# Reshaping a nanobody's interface with an anti-sigma factor antagonist

The starting design is a 124-residue nanobody that sits along a strand of its target, an anti-sigma factor antagonist from Micromonosporaceae.

Target: MKLSLEVRPGRDCTIVRVGGIVDLVTEPDLRECLQRVMHDGARCIVLDLAGVPKLDSSGLGAIVSTFKLLQQRGGRLCLVSVQPSVRNVFLLTSVDRLLGIYDSVEAAEEDVARELR

Starting nanobody: EVQLLESGGGLVQPGGSLRLSCAASGFTFSDYAMSWVRQAPGKGPEWVSGILGSGNVIYYARSVEGRFTISRDNSKNTLYLQMNSLRAEDTAVYYCAKGRSDSISFTKGEYDHRGQGTLVTVSS

The predicted pose of the binder on its target:
Amino acid sequence: MKLSLEVRPGRDCTIVRVGGIVDLVTEPDLRECLQRVMHDGARCIVLDLAGVPKLDSSGLGAIVSTFKLLQQRGGRLCLVSVQPSVRNVFLLTSVDRLLGIYDSVEAAEEDVARELR
Amino acid sequence: EVQLLESGGGLVQPGGSLRLSCAASGFTFSDYAMSWVRQAPGKGPEWVSGILGSGNVIYYARSVEGRFTISRDNSKNTLYLQMNSLRAEDTAVYYCAKGRSDSISFTKGEYDHRGQGTLVTVSS
């Protein structure tokens, strides 16, 4: 089963909406998409996880890898609409302390815009 | 020989809908990213939306996000654009464009072929 990935420009960021289960089989597709987005010049990525009911350690690895690459470029990775079923992965690993986690794309965009001021 | 044939354009009122189709031949359709590009009268081309060969990865320009839906049917070698909530500023010739590979850069608009286009007019 493949992920659904929808990329669109946001206010000062690139928004990637993910649909489906993020695991060992699917995370390479997510990683490749995020690498392309960064190669096209994105420094701020908003990952919209509203459509992700399950994410395992492989999926976490893809997200952390992307965070580290963006950080090296002075950029940001924000997570949006993390489902309760996925939330524990971020809390147990303290990744929520590295990344902004927001209830909506609009909230993430507003925080990014405020930081750029 | 790569051939791309757009259809489905026409005259529609603001708020209306149209569905564009693009019949593709002369290449392995599923191996390539596809895009819609439009050109309004007196303006340069504007990339609208793109989709990778598998159909699972989709890109939209800000101007059409939430109103347009790109899709493809690899069994029919056909690319689609569902356009809803049409506005006067959507008036343009819409072109189907074949990517050089199975990748898209929406900031660069890279493609190696496009069709003749289909005219969409949004007017009272």

All structures and binding effects here are computed, not measured, and may be mistaken. Numbering runs sequentially along each chain, without an antibody scheme.

The binder's CDR2 loop and adjoining framework pair with the target strand: N56, I58 and Y60 form backbone hydrogen bonds with target L5 and V7. Binder V57 and Y59 rest against those same residues. Farther along, binder R62 meets target P9 and G10, and binder E65 forms a salt bridge with target R8. This design is the current lead until a variant surpasses it.

## N56->Q

Binder N56 touches target K2 and shares a backbone hydrogen bond with target L5. Glutamine keeps the amide but adds a carbon. Predicted affinity decreases. The variant cannot be placed reliably on the target, so the cause is unclear.

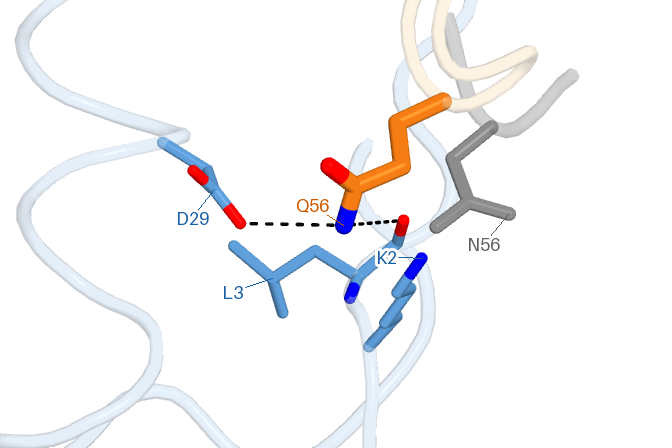
N56->Q near target K2, L3 and D29, with the old side chain gray, the new one orange and target residues blue. Throughout, dashed lines are the polar contacts of just the one model drawn; a bond that most other predictions lack is treated as absent in the text.

## D31->S + D102->N + Y111->F

These substitutions remove two negative charges and a hydroxyl from CDR1 and CDR3 residues that have no lasting target contact. Computed binding goes down. No dependable pose emerges, and the loss cannot be assigned to any one substitution.

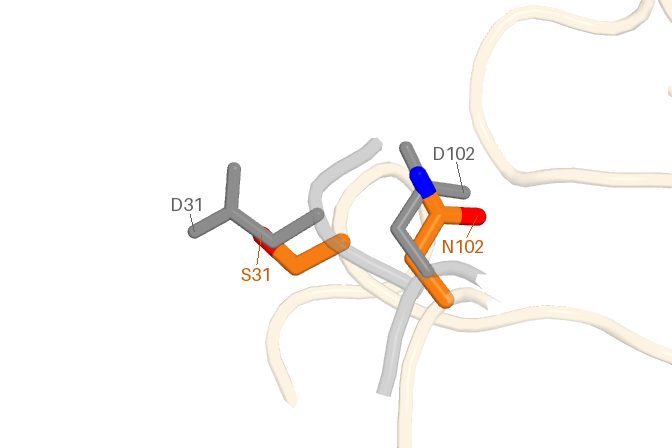
D102->N and D31->S, with no target residue close enough to draw.

## L52->I + V57->I + I58->T

In CDR2, L52 has no stable partner, V57 leans on target L5, and I58 pairs with the target backbone. Predicted affinity increases greatly, and the variant becomes the current lead.

Binder I52 now meets R36 on a target helix, while I57 spans target L5 and C33, linking strand and helix. T58 keeps the pairing and adds a hydrogen bond to the backbone of target L5. In CDR3, D102 gains a salt bridge with target R36 and F106 settles against target R8 and P9, although binder R62 stops packing against P9. The broader footprint probably explains the gain, with credit belonging to the set.

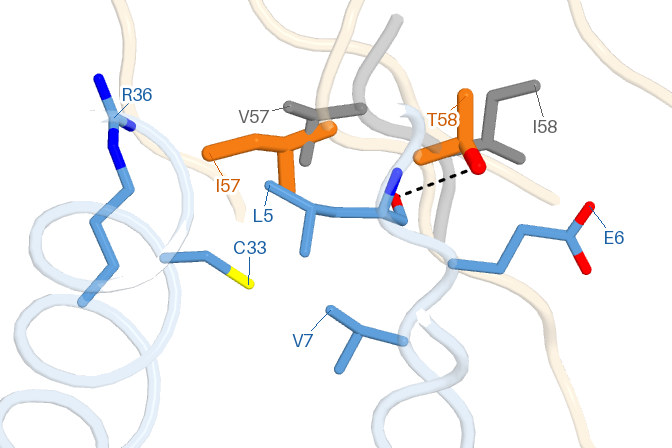
I58->T and V57->I beside target L5, E6, V7, C33 and R36.

## T107->S

Binder T107, in CDR3, makes no persistent target contact, and serine removes just a methyl group. The substitution is predicted to be very harmful. S107 also lacks a partner, but its neighbor F106 loses its packing against target R8 and P9, suggesting an indirect effect on loop shape.

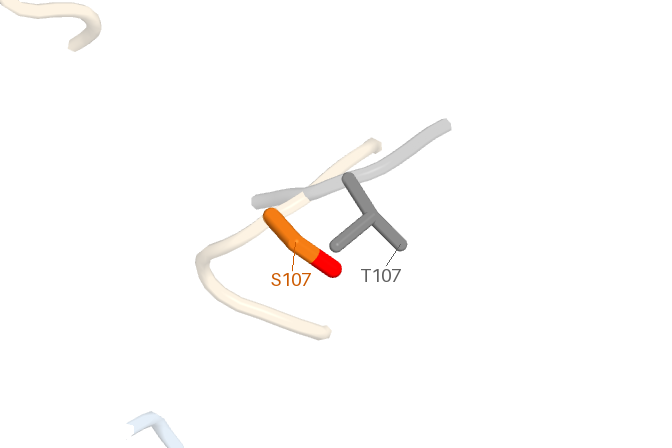
T107->S, with the old binder laid onto the new pose and no target residue near enough to draw.

## I57->L + Y59->M + D102->W

Binder I57 touches target L5 and C33, Y59 covers target V7, and D102 holds target R36 through a salt bridge and a backbone hydrogen bond. Replacing all three gives a variant far inferior by the score. Its placement is uncertain, perhaps because several supports change at once.

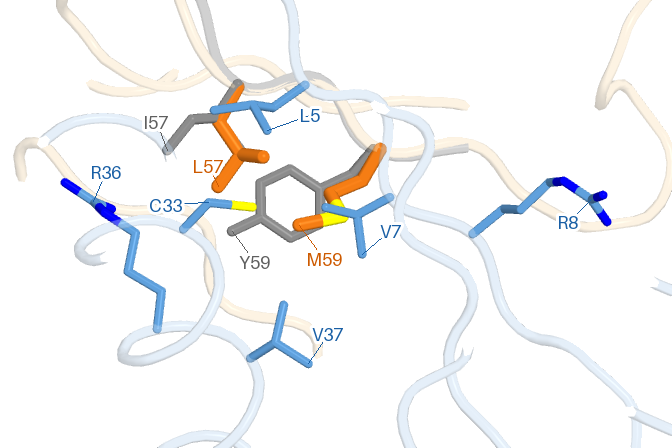
I57->L and Y59->M, laid onto the earlier design's pose, near target L5, V7, C33 and R36.

## S101->D + T107->S

Neither of these CDR3 residues touches the target consistently. Here serine at 107 comes with a new negative charge at 101. Computed binding goes up sharply, and both substitutions enter the current lead.

Neither new residue makes a stable contact, though binder I57 now also reaches target E32. Since T107->S alone fares badly, D101 makes the difference when S107 is present. It may influence loop shape or electrostatics, but the contacts do not explain so large a gain.

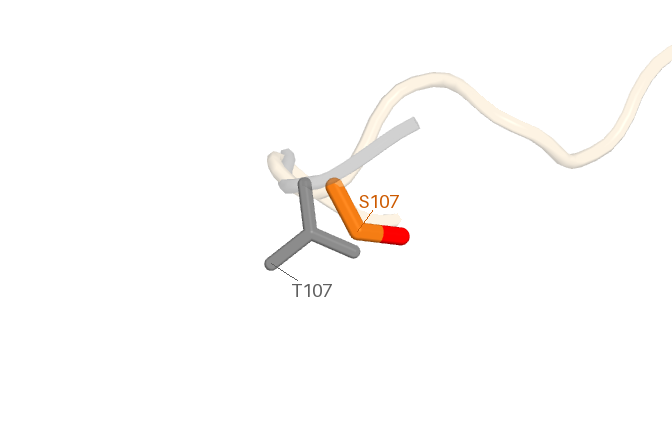
T107->S, with no target residue within drawing distance.

## N56->S

Serine shortens binder N56, which still lies against target K2 and pairs with target L5. The substitution is predicted to be harmless but brings no gain, so the current lead stays. S56 only grazes target L3 and L5, and binder I57 loses target E32. Asparagine's particular contacts appear dispensable.

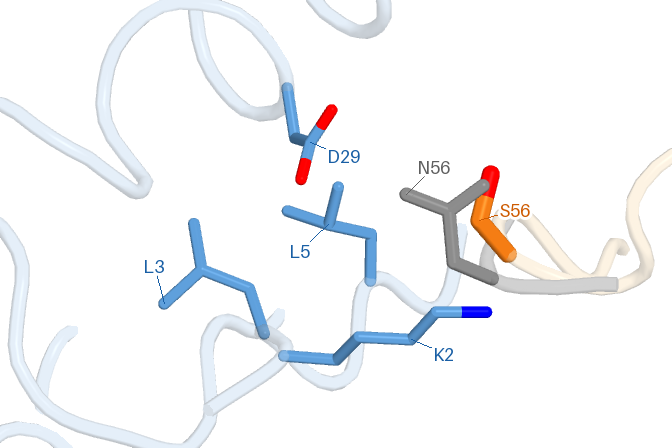
N56->S among target K2, L3, L5 and D29.

## I57->F

Binder I57 fits against target L5, E32 and C33. Phenylalanine is also hydrophobic, but has a broad, rigid ring. Predicted affinity decreases steeply. The nanobody adopts a different pose, with F57 against target V7, R8 and P9, which suggests that the ring does not fit between strand and helix.

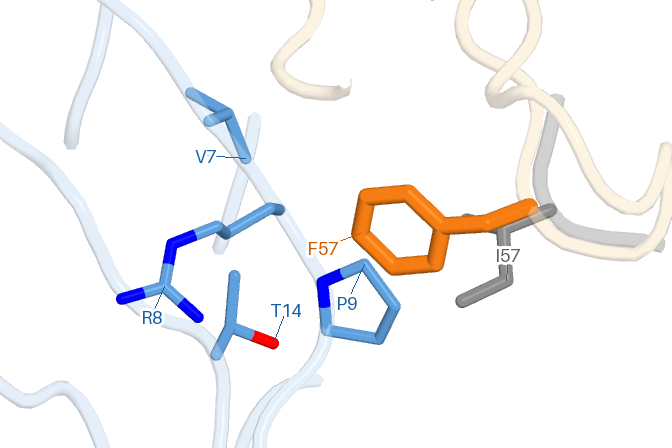
I57->F near target V7, R8, P9 and T14, with the old binder laid onto the new pose.

## D102->Y

Binder D102 pairs its negative charge with target R36, whereas tyrosine is bulky and neutral. This variant is far inferior by the score. Y102 finds no lasting partner, and binder I52, I57 and T58 each lose a contact, with target R36, E32 and L5 respectively. The salt bridge may help hold the neighboring interface in place.

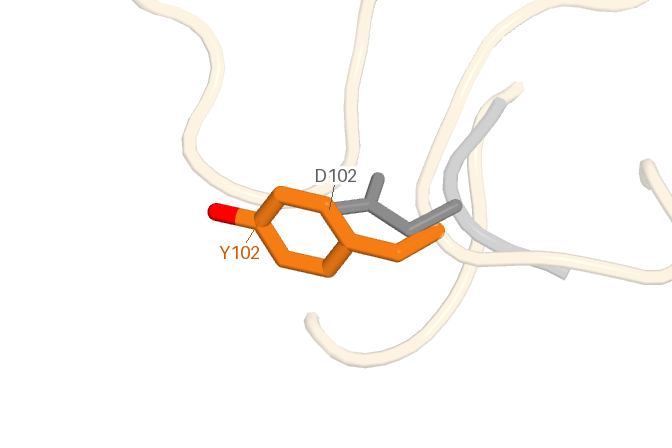
D102->Y, with the old binder laid onto the new pose and no target residue close enough to draw.

## I57->V + T58->I

These substitutions restore two starting residues. Binder I57 reaches from target L5 to E32 and C33, and T58 supplies the extra hydrogen bond to target L5. Computed binding goes down a long way, and no trustworthy pose results. The I57 and T58 pair appears important, plausibly for its reach and its hydroxyl, though their shares cannot be separated.

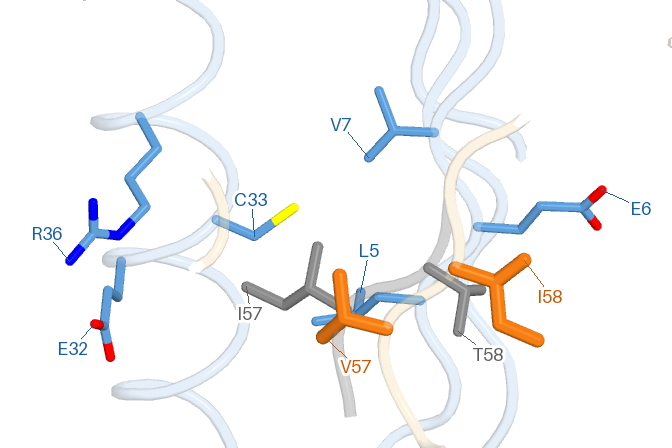
T58->I and I57->V beside target L5, E6, V7, E32, C33 and R36.

## I57->Y

Tyrosine puts a hydroxyl-bearing ring where binder I57 meets target L5, E32 and C33. It is predicted to be strongly harmful. The pose changes, leaving Y57 against target P9. As with phenylalanine, the likely problem is a ring too wide for the original site.

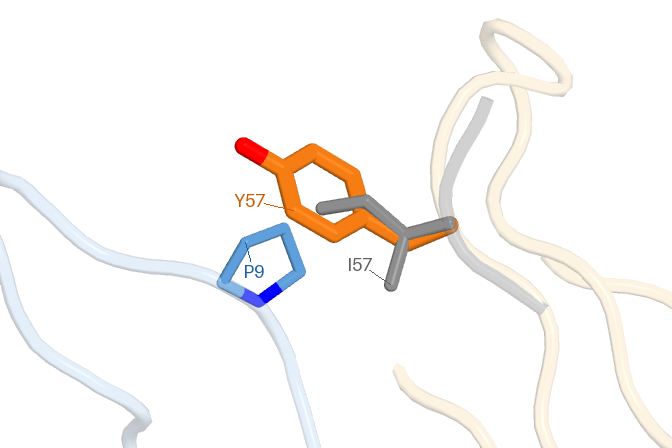
I57->Y beside target P9, with the old binder laid onto the new pose.

## D102->T

Threonine keeps binder position 102 small and polar but removes the charge that pairs with target R36. Predicted affinity decreases markedly.

T102 has no stable contact. Binder I52 loses target R36, I57 loses target E32, and S105 loses its hydrogen bond to target D40. New contacts from binder N56 and R62 to target D29 and P9 do not compensate. With both a small and a large neutral replacement faring poorly, charge is probably what matters.

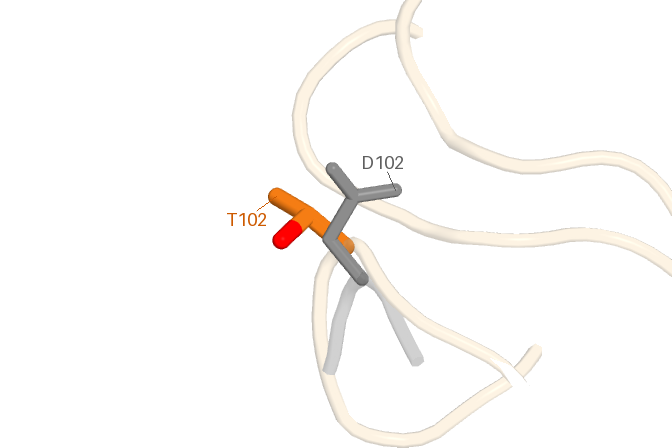
D102->T, with the old binder laid onto the new pose and no target residue in drawing range.

## I52->S

Binder I52 lies against target R36, and serine offers a much smaller, polar surface. Computed binding goes down substantially. S52 makes no lasting contact, and binder D102 and T58 each lose a hydrogen bond, although binder I104 gains one to R36. Arginine has a hydrocarbon stem beneath its charged tip, which isoleucine probably supports better than serine can.

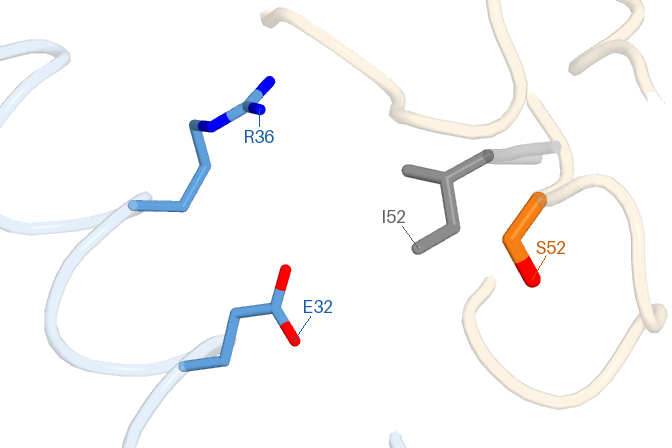
I52->S near target E32 and R36.

## I52->W

Tryptophan replaces the same isoleucine beside target R36 with a large double ring. By the score, the variant is far inferior. W52 rests on target E32 instead, and binder D102 loses both its salt bridge and its backbone hydrogen bond to R36. Despite new contacts, including a hydrogen bond from binder S103 to R36, the bulk seems to disrupt the arrangement around that arginine.

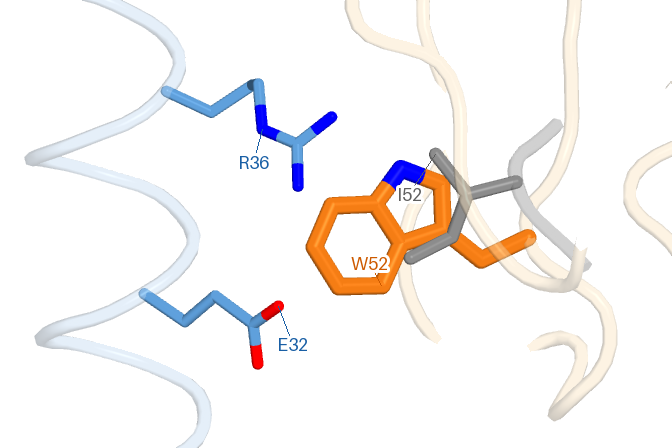
I52->W beside target E32 and R36.

## I52->L + Y59->F + S103->T

All three substitutions are chemically conservative. Binder I52 contacts target R36, S103 only brushes it, and Y59 rests on target V7. Together they are predicted to be very harmful.

Each new residue keeps its predecessor's partner, yet binder D102 loses its salt bridge with target R36 and I57 loses target E32. Small shape changes may displace the charge pair, but no single substitution can be blamed.

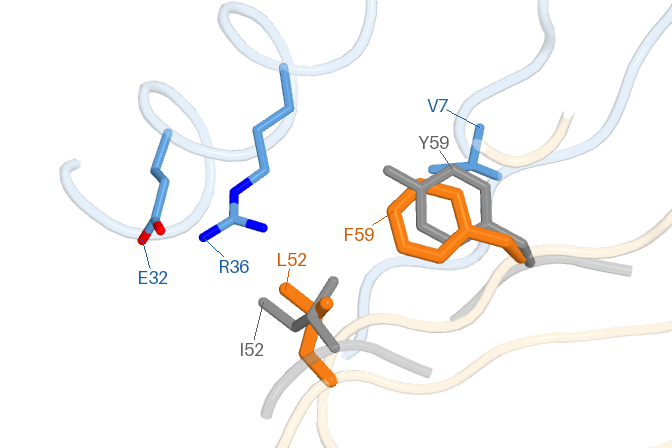
Y59->F and I52->L with target V7, E32 and R36.

## I57->M + T58->M

Flexible methionines replace binder I57, which touches target L5, E32 and C33, and T58, which bonds to the target strand. Predicted affinity decreases. M57 keeps target L5 and C33 and trades E32 for R36. M58 preserves the backbone pairing but lacks the extra hydrogen bond to target L5. That missing bond or the added flexibility could account for the decline.

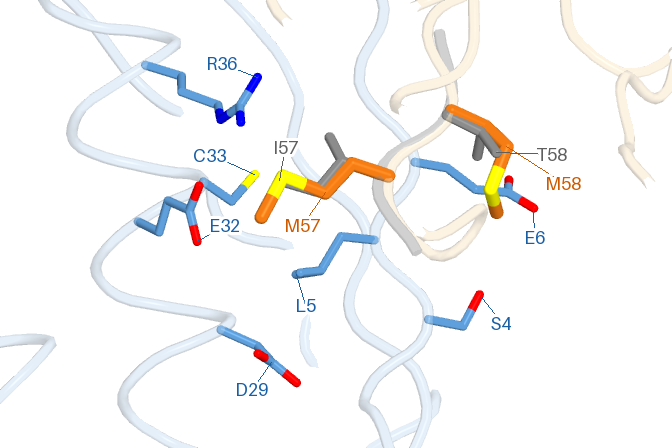
I57->M and T58->M near target L5, E6, E32, C33 and R36.

## N56->L

Leucine is a nonpolar residue of similar size to binder N56, which contacts target K2 and the backbone of L5. Computed binding goes up, and this variant becomes the current lead.

L56 nestles against target L5 and D29. Binder E65 gains a salt bridge with target R17, while I57 gives up target E32. Since polar glutamine and serine bring no benefit here, added hydrophobic packing is a reasonable explanation.

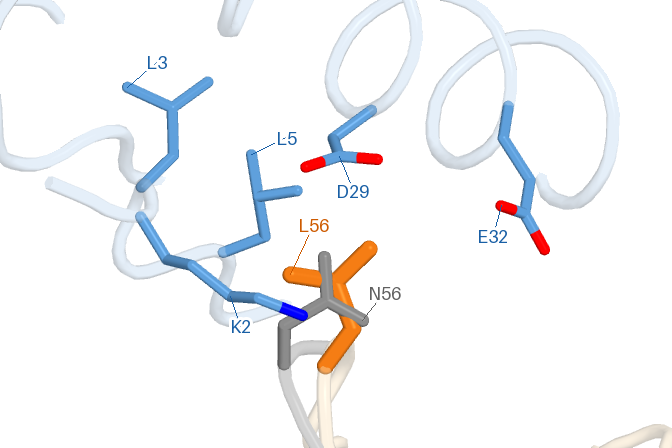
N56->L among target K2, L3, L5, D29 and E32.

## Y59->M

Binder Y59 rests on target V7, and methionine exchanges its ring for a slender chain. Predicted affinity decreases sharply. M59 scarcely reaches V7, and binder S105 and F106 lose their hydrogen bonds to target D40, though I104 gains contact with target R36. The tyrosine may both cover V7 and help position CDR3.

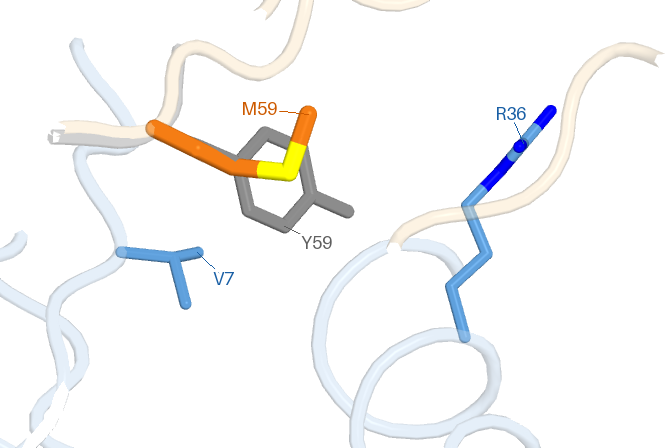
Y59->M beside target V7 and R36.

## The resulting design

The best design overall carries L52->I + N56->L + V57->I + I58->T + S101->D + T107->S. Its predicted affinity is far above that of the start, and its interface is modelled with confidence.

Final nanobody: EVQLLESGGGLVQPGGSLRLSCAASGFTFSDYAMSWVRQAPGKGPEWVSGIIGSGLITYYARSVEGRFTISRDNSKNTLYLQMNSLRAEDTAVYYCAKGRDDSISFSKGEYDHRGQGTLVTVSS

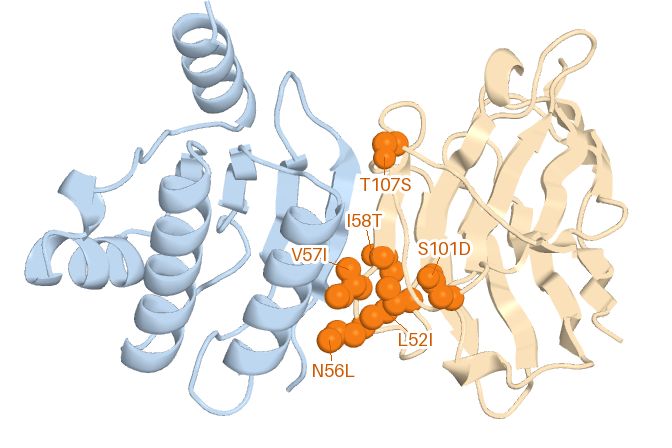
The final complex, with the target pale blue, the binder pale orange and side chains that differ from the start as orange spheres.

## What this target wants from a binder

The predictions favor a binder that pairs with the target strand at L5 and V7 while also gripping the neighboring helix. Binder T58 and Y60 supply the backbone pairing, with threonine adding a further hydrogen bond. Beside them, the preferred side chains are a nonpolar leucine at 56, an isoleucine at 57 spanning target L5 and C33, and a tyrosine at 59 over target V7.

On the helix, target R36 is best served by isoleucine at binder position 52 and negatively charged aspartate at 102. Binder S105 and F106 hydrogen-bond to target D40, and the F106 side chain covers target V7 through P9. The framework adds complementary charges, with R62 meeting target E109 and E65 meeting target R8 and R17.

The predictions disfavor aromatic rings at binder position 57, tiny or very bulky residues at 52, neutral replacements at 102, and methionine at 59. Even CDR3 residues without direct contacts deserve care: among these variants, serine at 107 is favored only alongside aspartate at 101.